# Side-chain replacements in a nanobody against a DUF6314 protein

A single cysteine, set in a strand among aromatic and charged residues, marked the binding site on the target, a DUF6314 domain-containing protein from Paracoccaceae. All structures and binding effects described here were model predictions, and experiments might show otherwise.

Target sequence: MSGLGSLTALEGRWKMAREIVHDDGRRDVFQGESVFQRSGRRLVQDEAGVLTPARGGTPMKATRRYVWSVDGTRVDVAFGDMRPFHSVPLGVKAYETTYLCPPDRYQVSYDFKDFPEWSAVWQVEGPRKSYRMETRYSRISG

Starting nanobody: QVQLVESGGGLVQAGGSLRLSCAASGSISDSDSMGWYRQAPGKQRELVAAIFVFGMKIYADSVKGRFTLSRDNAKNTVYLQMNSLKPEDTAVYYCNVDSDGDYWGQGTQVTVSS

This is the structural model for those sequences.
């Protein structure tokens, strides 16, 4: 079966490579890990790594948390404070959805075609920001 | 229009702690970023810590593990807990909000003595 077949398939450690391209040509790079850990009926995703800003900026440590839970044949994704973000159907090879956080719009796209290699793209548009963020995930053996 | 009120600066001995607060007036969206910069005499202003939309936190390498940033969305307030302070942390600390404009506080002095 291709695509993300179950929430359990995400459990474990993942290498992350992320690139953020802004509308002014700035390119930030992130390298790090995501760890999906079981917490009751949910998976808690903690990402941590080093963000290297464009144009010789000083590298910085960055962290973020999401919470994933299954609801029937789909997975709900929430922010670290449990506010809803979006949902992704199980068993699809690719999926796109939009999250509105006025005045900004976040288009989130998943590519599971080559799972366990997978990626997420955020296309972010707003009055004072416009960028594309792509993150690639690969499982860490171990 | 956003106004920022900083508090919590002062004089502290090395190894000590301070907690900075920055309360924002006006409407702050969850998509806005809030954070702290600092500037020591004769140096450029540098990012210390920031929290972005959806809870992403970044820290300057020089403060990671010693400083903790948090945000209370109900109060439109960001906090910087500064532990294990060093003389090198001596600077004016500025609160910043990047929303419908780029807003800065007037700054609060932090002085760490030996």
């Amino acid at each position: 079966m291709s695509g993300l077949g179950s929430l359990t398939a995400l459990e474990g450690r993942w290498k992350m490579a992320r690139e953020i391209v802004h509308d002014d040509g700035r390119r930030d790079v992130f390298q790090g890990e995501s760890v999906f850990q079981r917490s009751g009926r949910r998976l808690v995703q903690d990402e941590a790594g080093v963000l290297t800003p464009a144009r010789g900026g000083t590298p910085m440590k960055a962290t973020r948390r999401y919470v994933w839970s299954v609801d029937g044949t789909r997975v709900d994704v929430a922010f670290g404070d449990m506010r809803p973000f979006h949902s992704v159907p199980l068993g699809v090879k690719a999926y796109e959805t939009t999250y509105l956080c006025p005045p900004d719009r976040y288009q989130v796209s998943y590519d599971f075609k080559d799972f366990p290699e997978w990626s997420a793209v955020w296309q972010v548009e707003g009055p004072r920001k416009s960028y594309r963020m792509e993150t690639r995930y690969s499982r860490i053996s171990g | 229009q956003v106004q920022l009120v900083e508090s919590g600066g002062g004089l502290v001995q090395a190894g000590g702690s301070l907690r900075l607060s920055c309360a924002a007036s006006g409407s702050i969206s969850d998509s806005d970023s809030m954070g702290w910069y600092r500037q020591a005499p004769g140096k450029q202003r540098e990012l210390v810590a920031a929290i972005f939309v959806f809870g992403m936190k970044i820290y300057a390498d020089s403060v990671k593990g010693r400083f903790t940033l948090s945000r209370d969305n109900a109060k439109n307030t960001v906090y910087l807990q500064m532990n294990s302070l060093k003389p090198e942390d001596t600077a004016v600390y500025y609160c910043n909000v990047d929303s419908d404009g780029d807003y800065w506080g007037q700054g609060t002095q932090v002085t760490v003595s030996s």

Numbering ran sequentially along each chain. In the starting design, CDR1 lay by the target's Cys101, CDR2 paired with the strand carrying target Lys61 and Thr63, and CDR3 met target Arg128. Each candidate carried replacements in the nanobody and was compared with the reference, the best design up to that point.

## Ile58 to Met and Gly101 to Glu

Replacing Ile58 with Met and Gly101 with Glu had a negative predicted effect. Ile58 in CDR2 had rested on target Met60 and Ala62, while Gly101 in CDR3 only grazed target Arg128. The candidate could not be placed reliably, so its contacts offered no explanation.

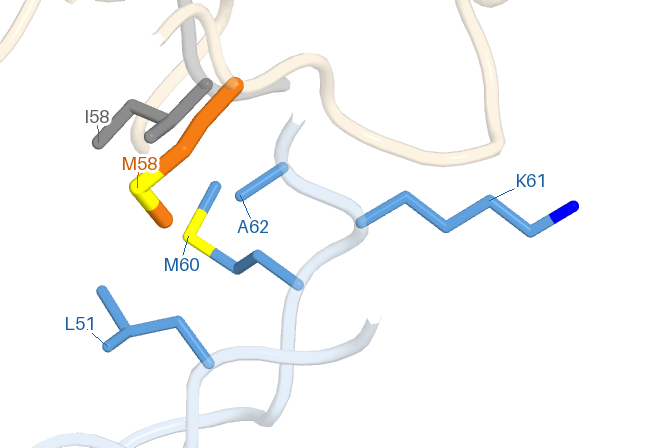
Ile58 to Met near target Leu51, Met60 and Ala62, with the old side chain gray, the new one orange and target residues blue. Each close-up shows one of several predicted models, with close polar atoms joined by dashes; some don't hold up in repeat predictions, and the text doesn't count them.

## Val53 to Trp, Met56 to Glu, Tyr59 to Gln and Asp100 to Gln

The candidate with Trp53, Glu56, Gln59 and Gln100 came out behind in the prediction, with an uncertain pose. Val53 had lain against target Tyr106 and Met56 against Arg64; Tyr59 had paired with the target's Lys61 backbone, and Asp100 had skirted Arg128. Tryptophan may have crowded the interface, but no one replacement could be blamed.

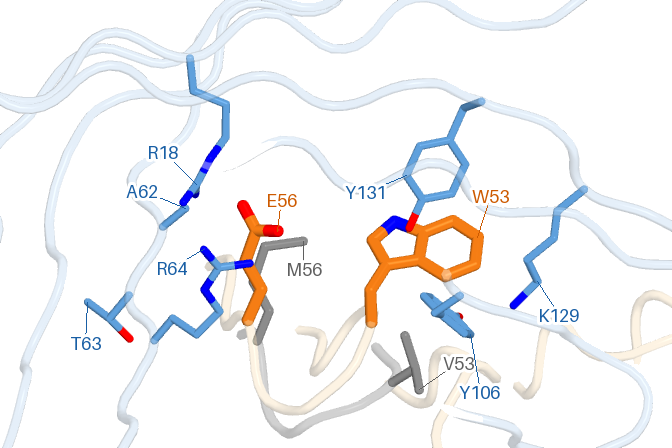
Val53 to Trp and Met56 to Glu near target Arg64 and Tyr106.

## Ser31 to Asn and Asp98 to Gln

Changing Ser31 to Asn and Asp98 to Gln was disfavored by the calculation, which found no dependable pose. Ser31 in CDR1 had touched target Cys101 and hydrogen-bonded to Asp104 and Lys129. Asp98 in CDR3 had formed a salt bridge with target Arg128, which neutral glutamine could not supply. Either change might have been responsible.

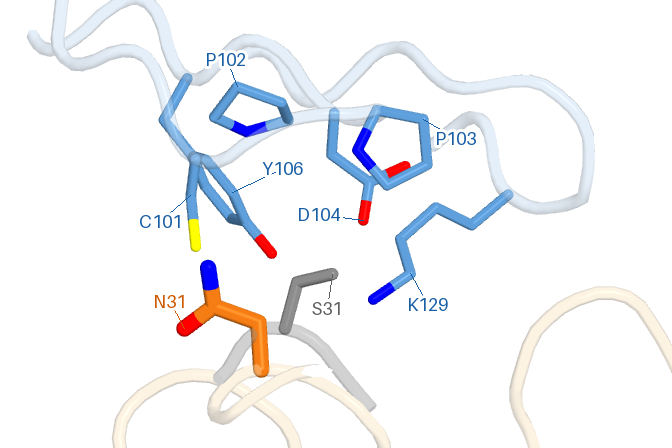
Ser31 to Asn near target Cys101, Asp104 and Lys129, with the designs superposed.

## Ile58 to Met

Ile58 to Met alone was predicted to be helpful, and the candidate became the reference. Methionine kept the contacts with target Met60 and Ala62 and added Leu51, plausibly because its longer, flexible chain covered more of this hydrophobic patch. Elsewhere, nanobody Phe54 gained target Phe85, and Ser29 lost a hydrogen bond to the target's Pro102 backbone. The comparison implicated Glu101 in the first candidate's setback.

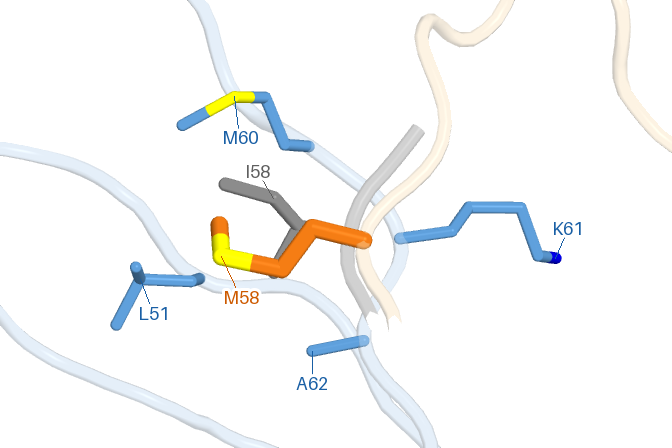
Ile58 to Met beside target Leu51, Met60 and Ala62.

## Asp30 to Arg

For Asp30 to Arg, the predicted effect was strongly negative, and the pose was unresolved. This CDR1 aspartate had formed a salt bridge with target Arg83. Reversing its charge removed that attraction and may have introduced repulsion in this arrangement of the loop.

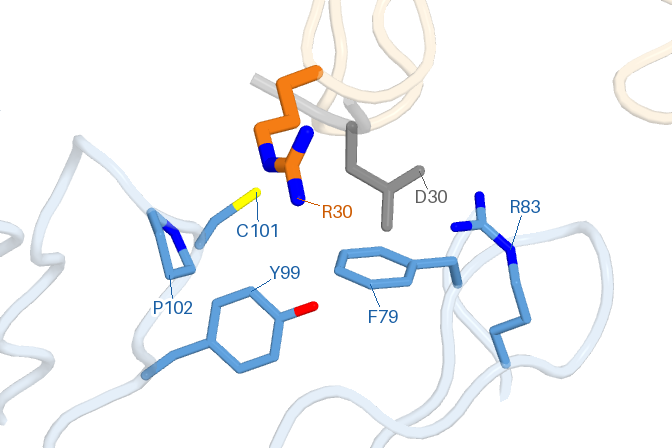
Asp30 to Arg near target Phe79 and Arg83, with the designs superposed.

## Ser31 to Thr and Gly101 to Arg

Ser31 to Thr with Gly101 to Arg came out far behind in the prediction and had no trustworthy pose. In the reference, Ser31 fitted against target Cys101, Asp104 and Tyr106, hydrogen-bonding to the last two and to Lys129. Threonine added a methyl group there, while arginine brought positive charge near target Arg128. Their effects could not be separated.

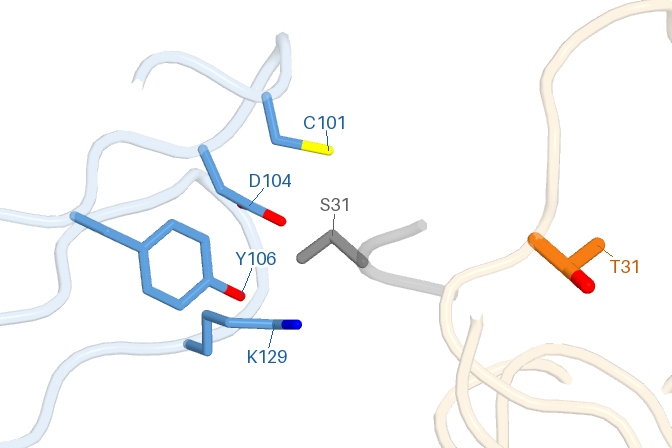
Ser31 to Thr near target Cys101, Asp104, Tyr106 and Lys129, with the designs superposed.

## Ser31 to Glu and Gly101 to Asp

Replacing Ser31 with Glu and Gly101 with Asp was predicted to be very harmful, again leaving the pose uncertain. Glutamate may have been repelled by target Asp104, serine's former partner. Alternatively, the CDR3 loop may have needed glycine's flexibility, despite that residue's marginal contact with the target.

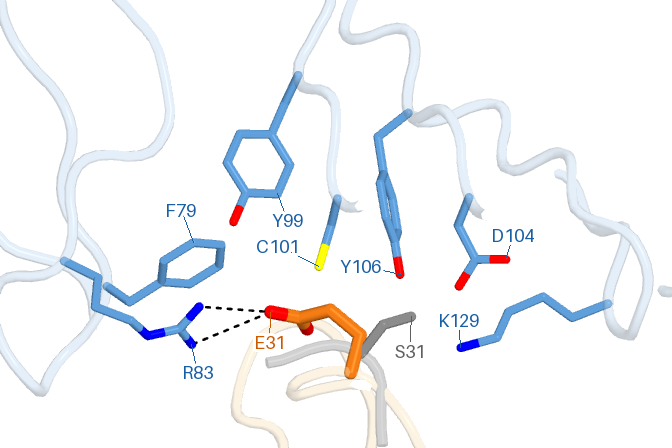
Ser31 to Glu near target Cys101, Asp104, Tyr106 and Lys129.

## Ser31 to Thr and Phe54 to Leu

Ser31 to Thr with Phe54 to Leu was favored by the calculation, and both were carried forward. In CDR2, Phe54 had sat among target Phe79, Phe85, Tyr99, Tyr106 and Trp122. Leucine gave up Phe79 and Tyr99 but reached Met133, and its backbone hydrogen-bonded to target Tyr66. The smaller side chain may have let the loop settle differently, as neighboring contacts also changed. Thr31 kept the bonds to target Asp104 and, through its backbone, Lys129, so threonine was tolerable here, although neither replacement could be credited alone.

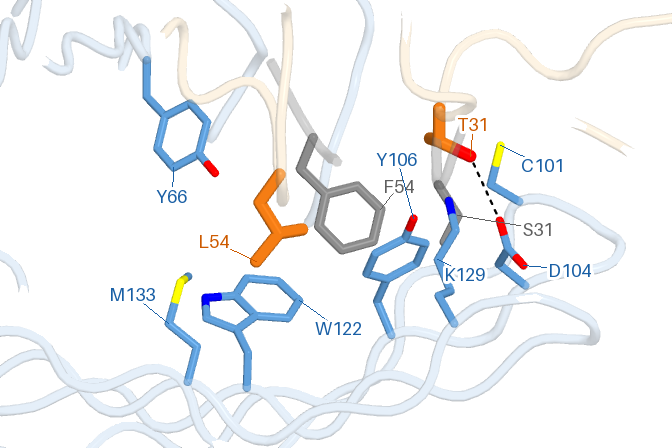
Phe54 to Leu and Ser31 to Thr among target Tyr66, Asp104, Tyr106 and Trp122, with the designs superposed.

## Tyr59 to Leu, Ser99 to Lys, Asp100 to Phe and Gly101 to Arg

The combination of Leu59, Lys99, Phe100 and Arg101 was strongly disfavored by the calculation. Positions 59 and 99 retained their backbone bonds to target Lys61 and Arg128, and Phe100 gained contacts with Pro103 and Arg128. However, the pose shifted, and nanobody Asp30 lost its salt bridge to target Arg83. Making CDR3 much more positive beside an arginine was one possible cause.

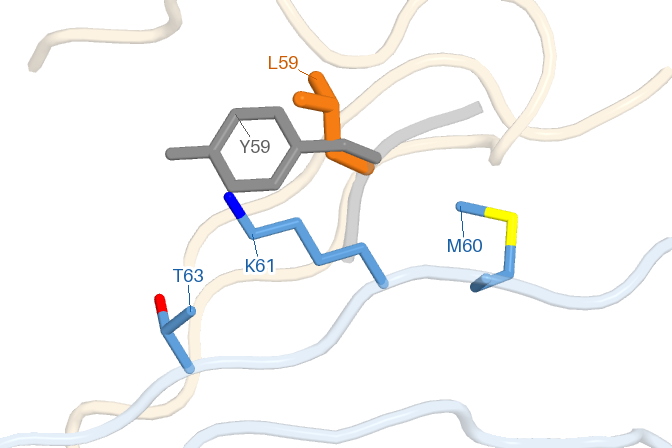
Tyr59 to Leu beside target Met60, Lys61 and Thr63.

## Asp30 to Arg and Thr31 to Trp

Asp30 to Arg with Thr31 to Trp had a positive predicted effect and gave the next reference. Position 30 exchanged its salt bridge with target Arg83 for one with Asp104, and lay against Cys101 and Pro103. Trp31 lost threonine's hydrogen bonds and only brushed target Tyr106 and Lys129. Arginine thus took over partners vacated by its neighbor, which suggested that its value depended on the surrounding residues.

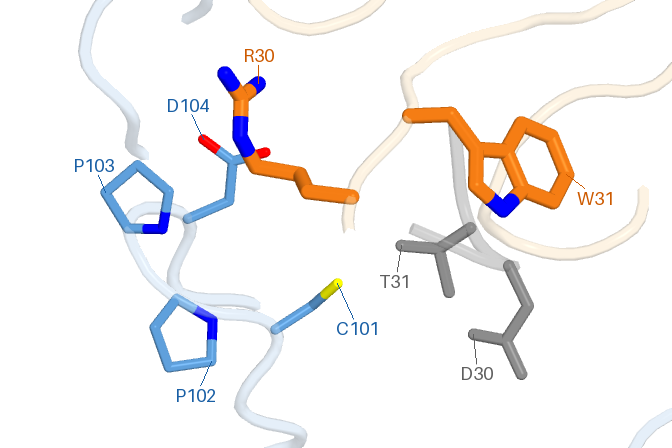
Asp30 to Arg and Thr31 to Trp near target Cys101, Pro103 and Asp104, with the designs superposed.

## Trp31 to Ser, Val53 to Pro, Met56 to Leu and Lys57 to Ile

The candidate with Ser31, Pro53, Leu56 and Ile57 came out ahead in the prediction, and all four were retained. Serine recovered its hydrogen bonds to target Asp104, Tyr106 and Lys129, while nanobody Arg30 moved to target Phe79 and a salt bridge with Asp81, near the like-charged Arg83. Pro53 made only glancing contact where valine had met target Tyr106. Leu56 lay on target Arg64, whereas methionine had touched Ala62, and Ile57 preserved the backbone bond to Thr63. The restored serine network was a plausible contributor, but was not tested alone.

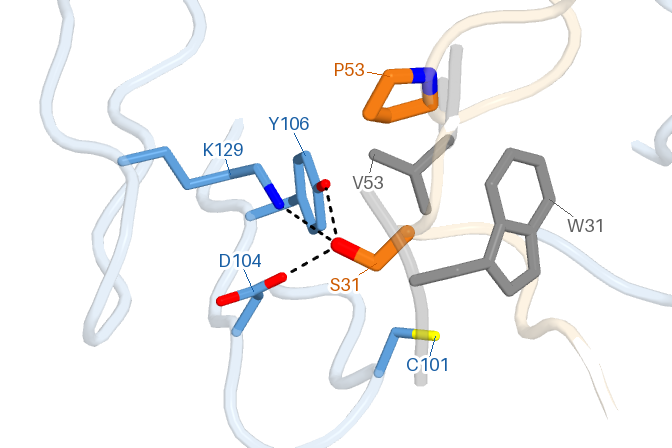
Trp31 to Ser and Val53 to Pro near target Cys101, Asp104, Tyr106 and Lys129.

## Gly55 to Asp and Asp98 to Glu

Gly55 to Asp with Asp98 to Glu was predicted to be helpful, and the reference was updated. Gly55 in CDR2 had scarcely met target Thr63 and Arg64, whereas aspartate rested against Phe79. Glu98 maintained the salt bridge to target Arg128 with a longer side chain. Added contact or better reach may have outweighed the loss of a salt bridge between nanobody Asp61 and target Lys61.

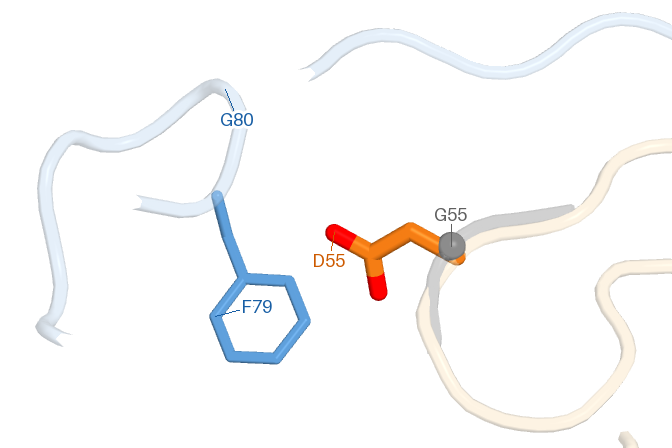
Gly55 to Asp beside target Phe79 and Gly80.

## Tyr59 to Gly and Asp102 to Gly

The predicted effect of Tyr59 to Gly with Asp102 to Gly was negative. Position 59 lost its backbone bond to target Lys61, perhaps because glycine supports a strand poorly. Position 102 in CDR3 lost its faint contact with target Arg128, and nanobody Glu98 no longer formed a salt bridge with that arginine.

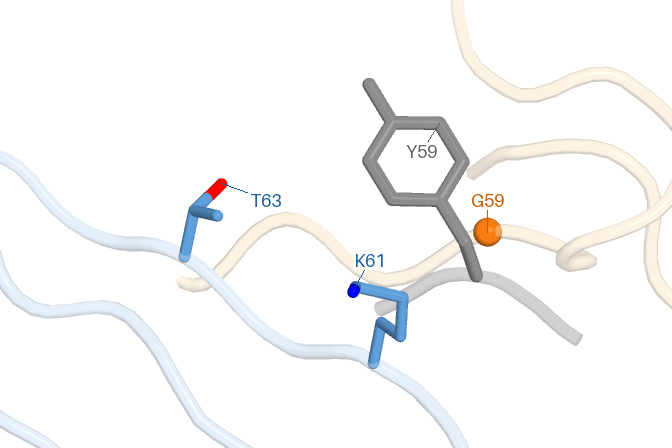
Tyr59 to Gly beside target Lys61 and Thr63.

## Arg30 to Met and Leu56 to Tyr

Arg30 to Met with Leu56 to Tyr came out behind in the prediction. Methionine touched target Phe79 and Arg83 but could not keep the salt bridge to Asp81. Tyr56 stayed on target Arg64, added Ala62 and hydrogen-bonded to Arg18, while nanobody Asp55 left target Phe79. The new contacts apparently did not offset the losses.

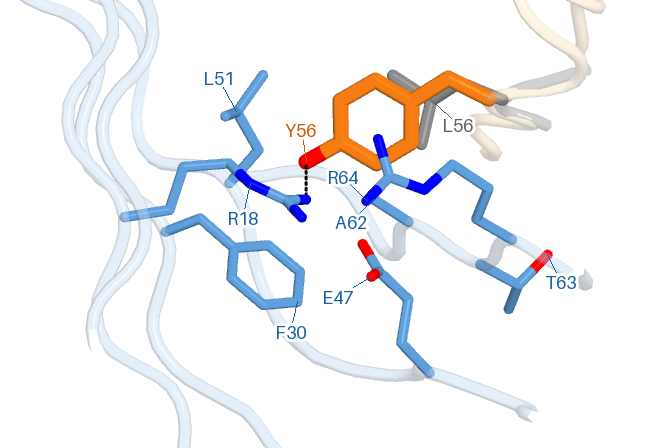
Leu56 to Tyr near target Arg18, Ala62 and Arg64.

## Leu54 to Tyr and Leu56 to Ile

Leu54 to Tyr with Leu56 to Ile was strongly disfavored by the calculation, and no reliable pose emerged. Leu54 had occupied the pocket formed by target Phe79, Phe85, Tyr99 and Tyr106, and Leu56 had lain on Arg64. Since phenylalanine had fitted earlier, tyrosine's hydroxyl was a possible obstacle, as was isoleucine's branching near the backbone.

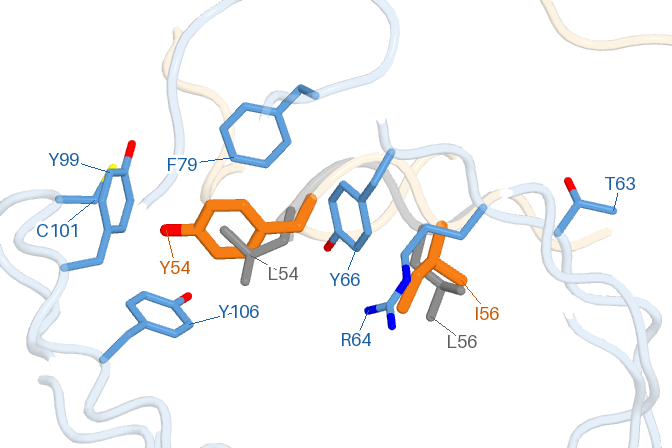
Leu54 to Tyr and Leu56 to Ile near target Arg64, Tyr66, Phe79 and Tyr106.

## What the target favored

The best design was the candidate that introduced Asp55 and Glu98. It came out far ahead of the start in the prediction, with a confidently modelled interface.

Final nanobody: QVQLVESGGGLVQAGGSLRLSCAASGSISRSDSMGWYRQAPGKQRELVAAIFPLDLIMYADSVKGRFTLSRDNAKNTVYLQMNSLKPEDTAVYYCNVESDGDYWGQGTQVTVSS

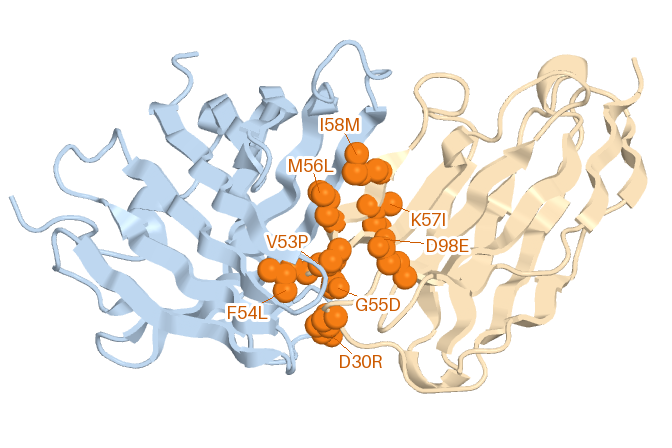
The final complex, with the target pale blue, the nanobody pale orange and side chains that differ from the start as orange spheres.

In CDR2, the predictions favored leucine at 54 in the target's aromatic pocket, Asp55 against target Phe79, Leu56 on Arg64, and a flexible hydrophobe at 58 spanning Leu51, Met60 and Ala62. Nanobody framework residue Leu47 also covered target Met60. Positions 57 and 59 bonded through their backbones and appeared to need strand-compatible residues.

In CDR1, the predictions favored a small hydroxyl side chain at 31 beside target Asp104, Tyr106 and Lys129, and arginine at 30 provided it could reach an acidic partner. In CDR3, they favored an acid at 98 and the backbone of 99 engaging target Arg128.

The changes to avoid, although mostly inferred from combined replacements, were loss of Gly101, added positive charge in CDR3, glycine at 59, tyrosine at 54, and asparagine or glutamate at 31.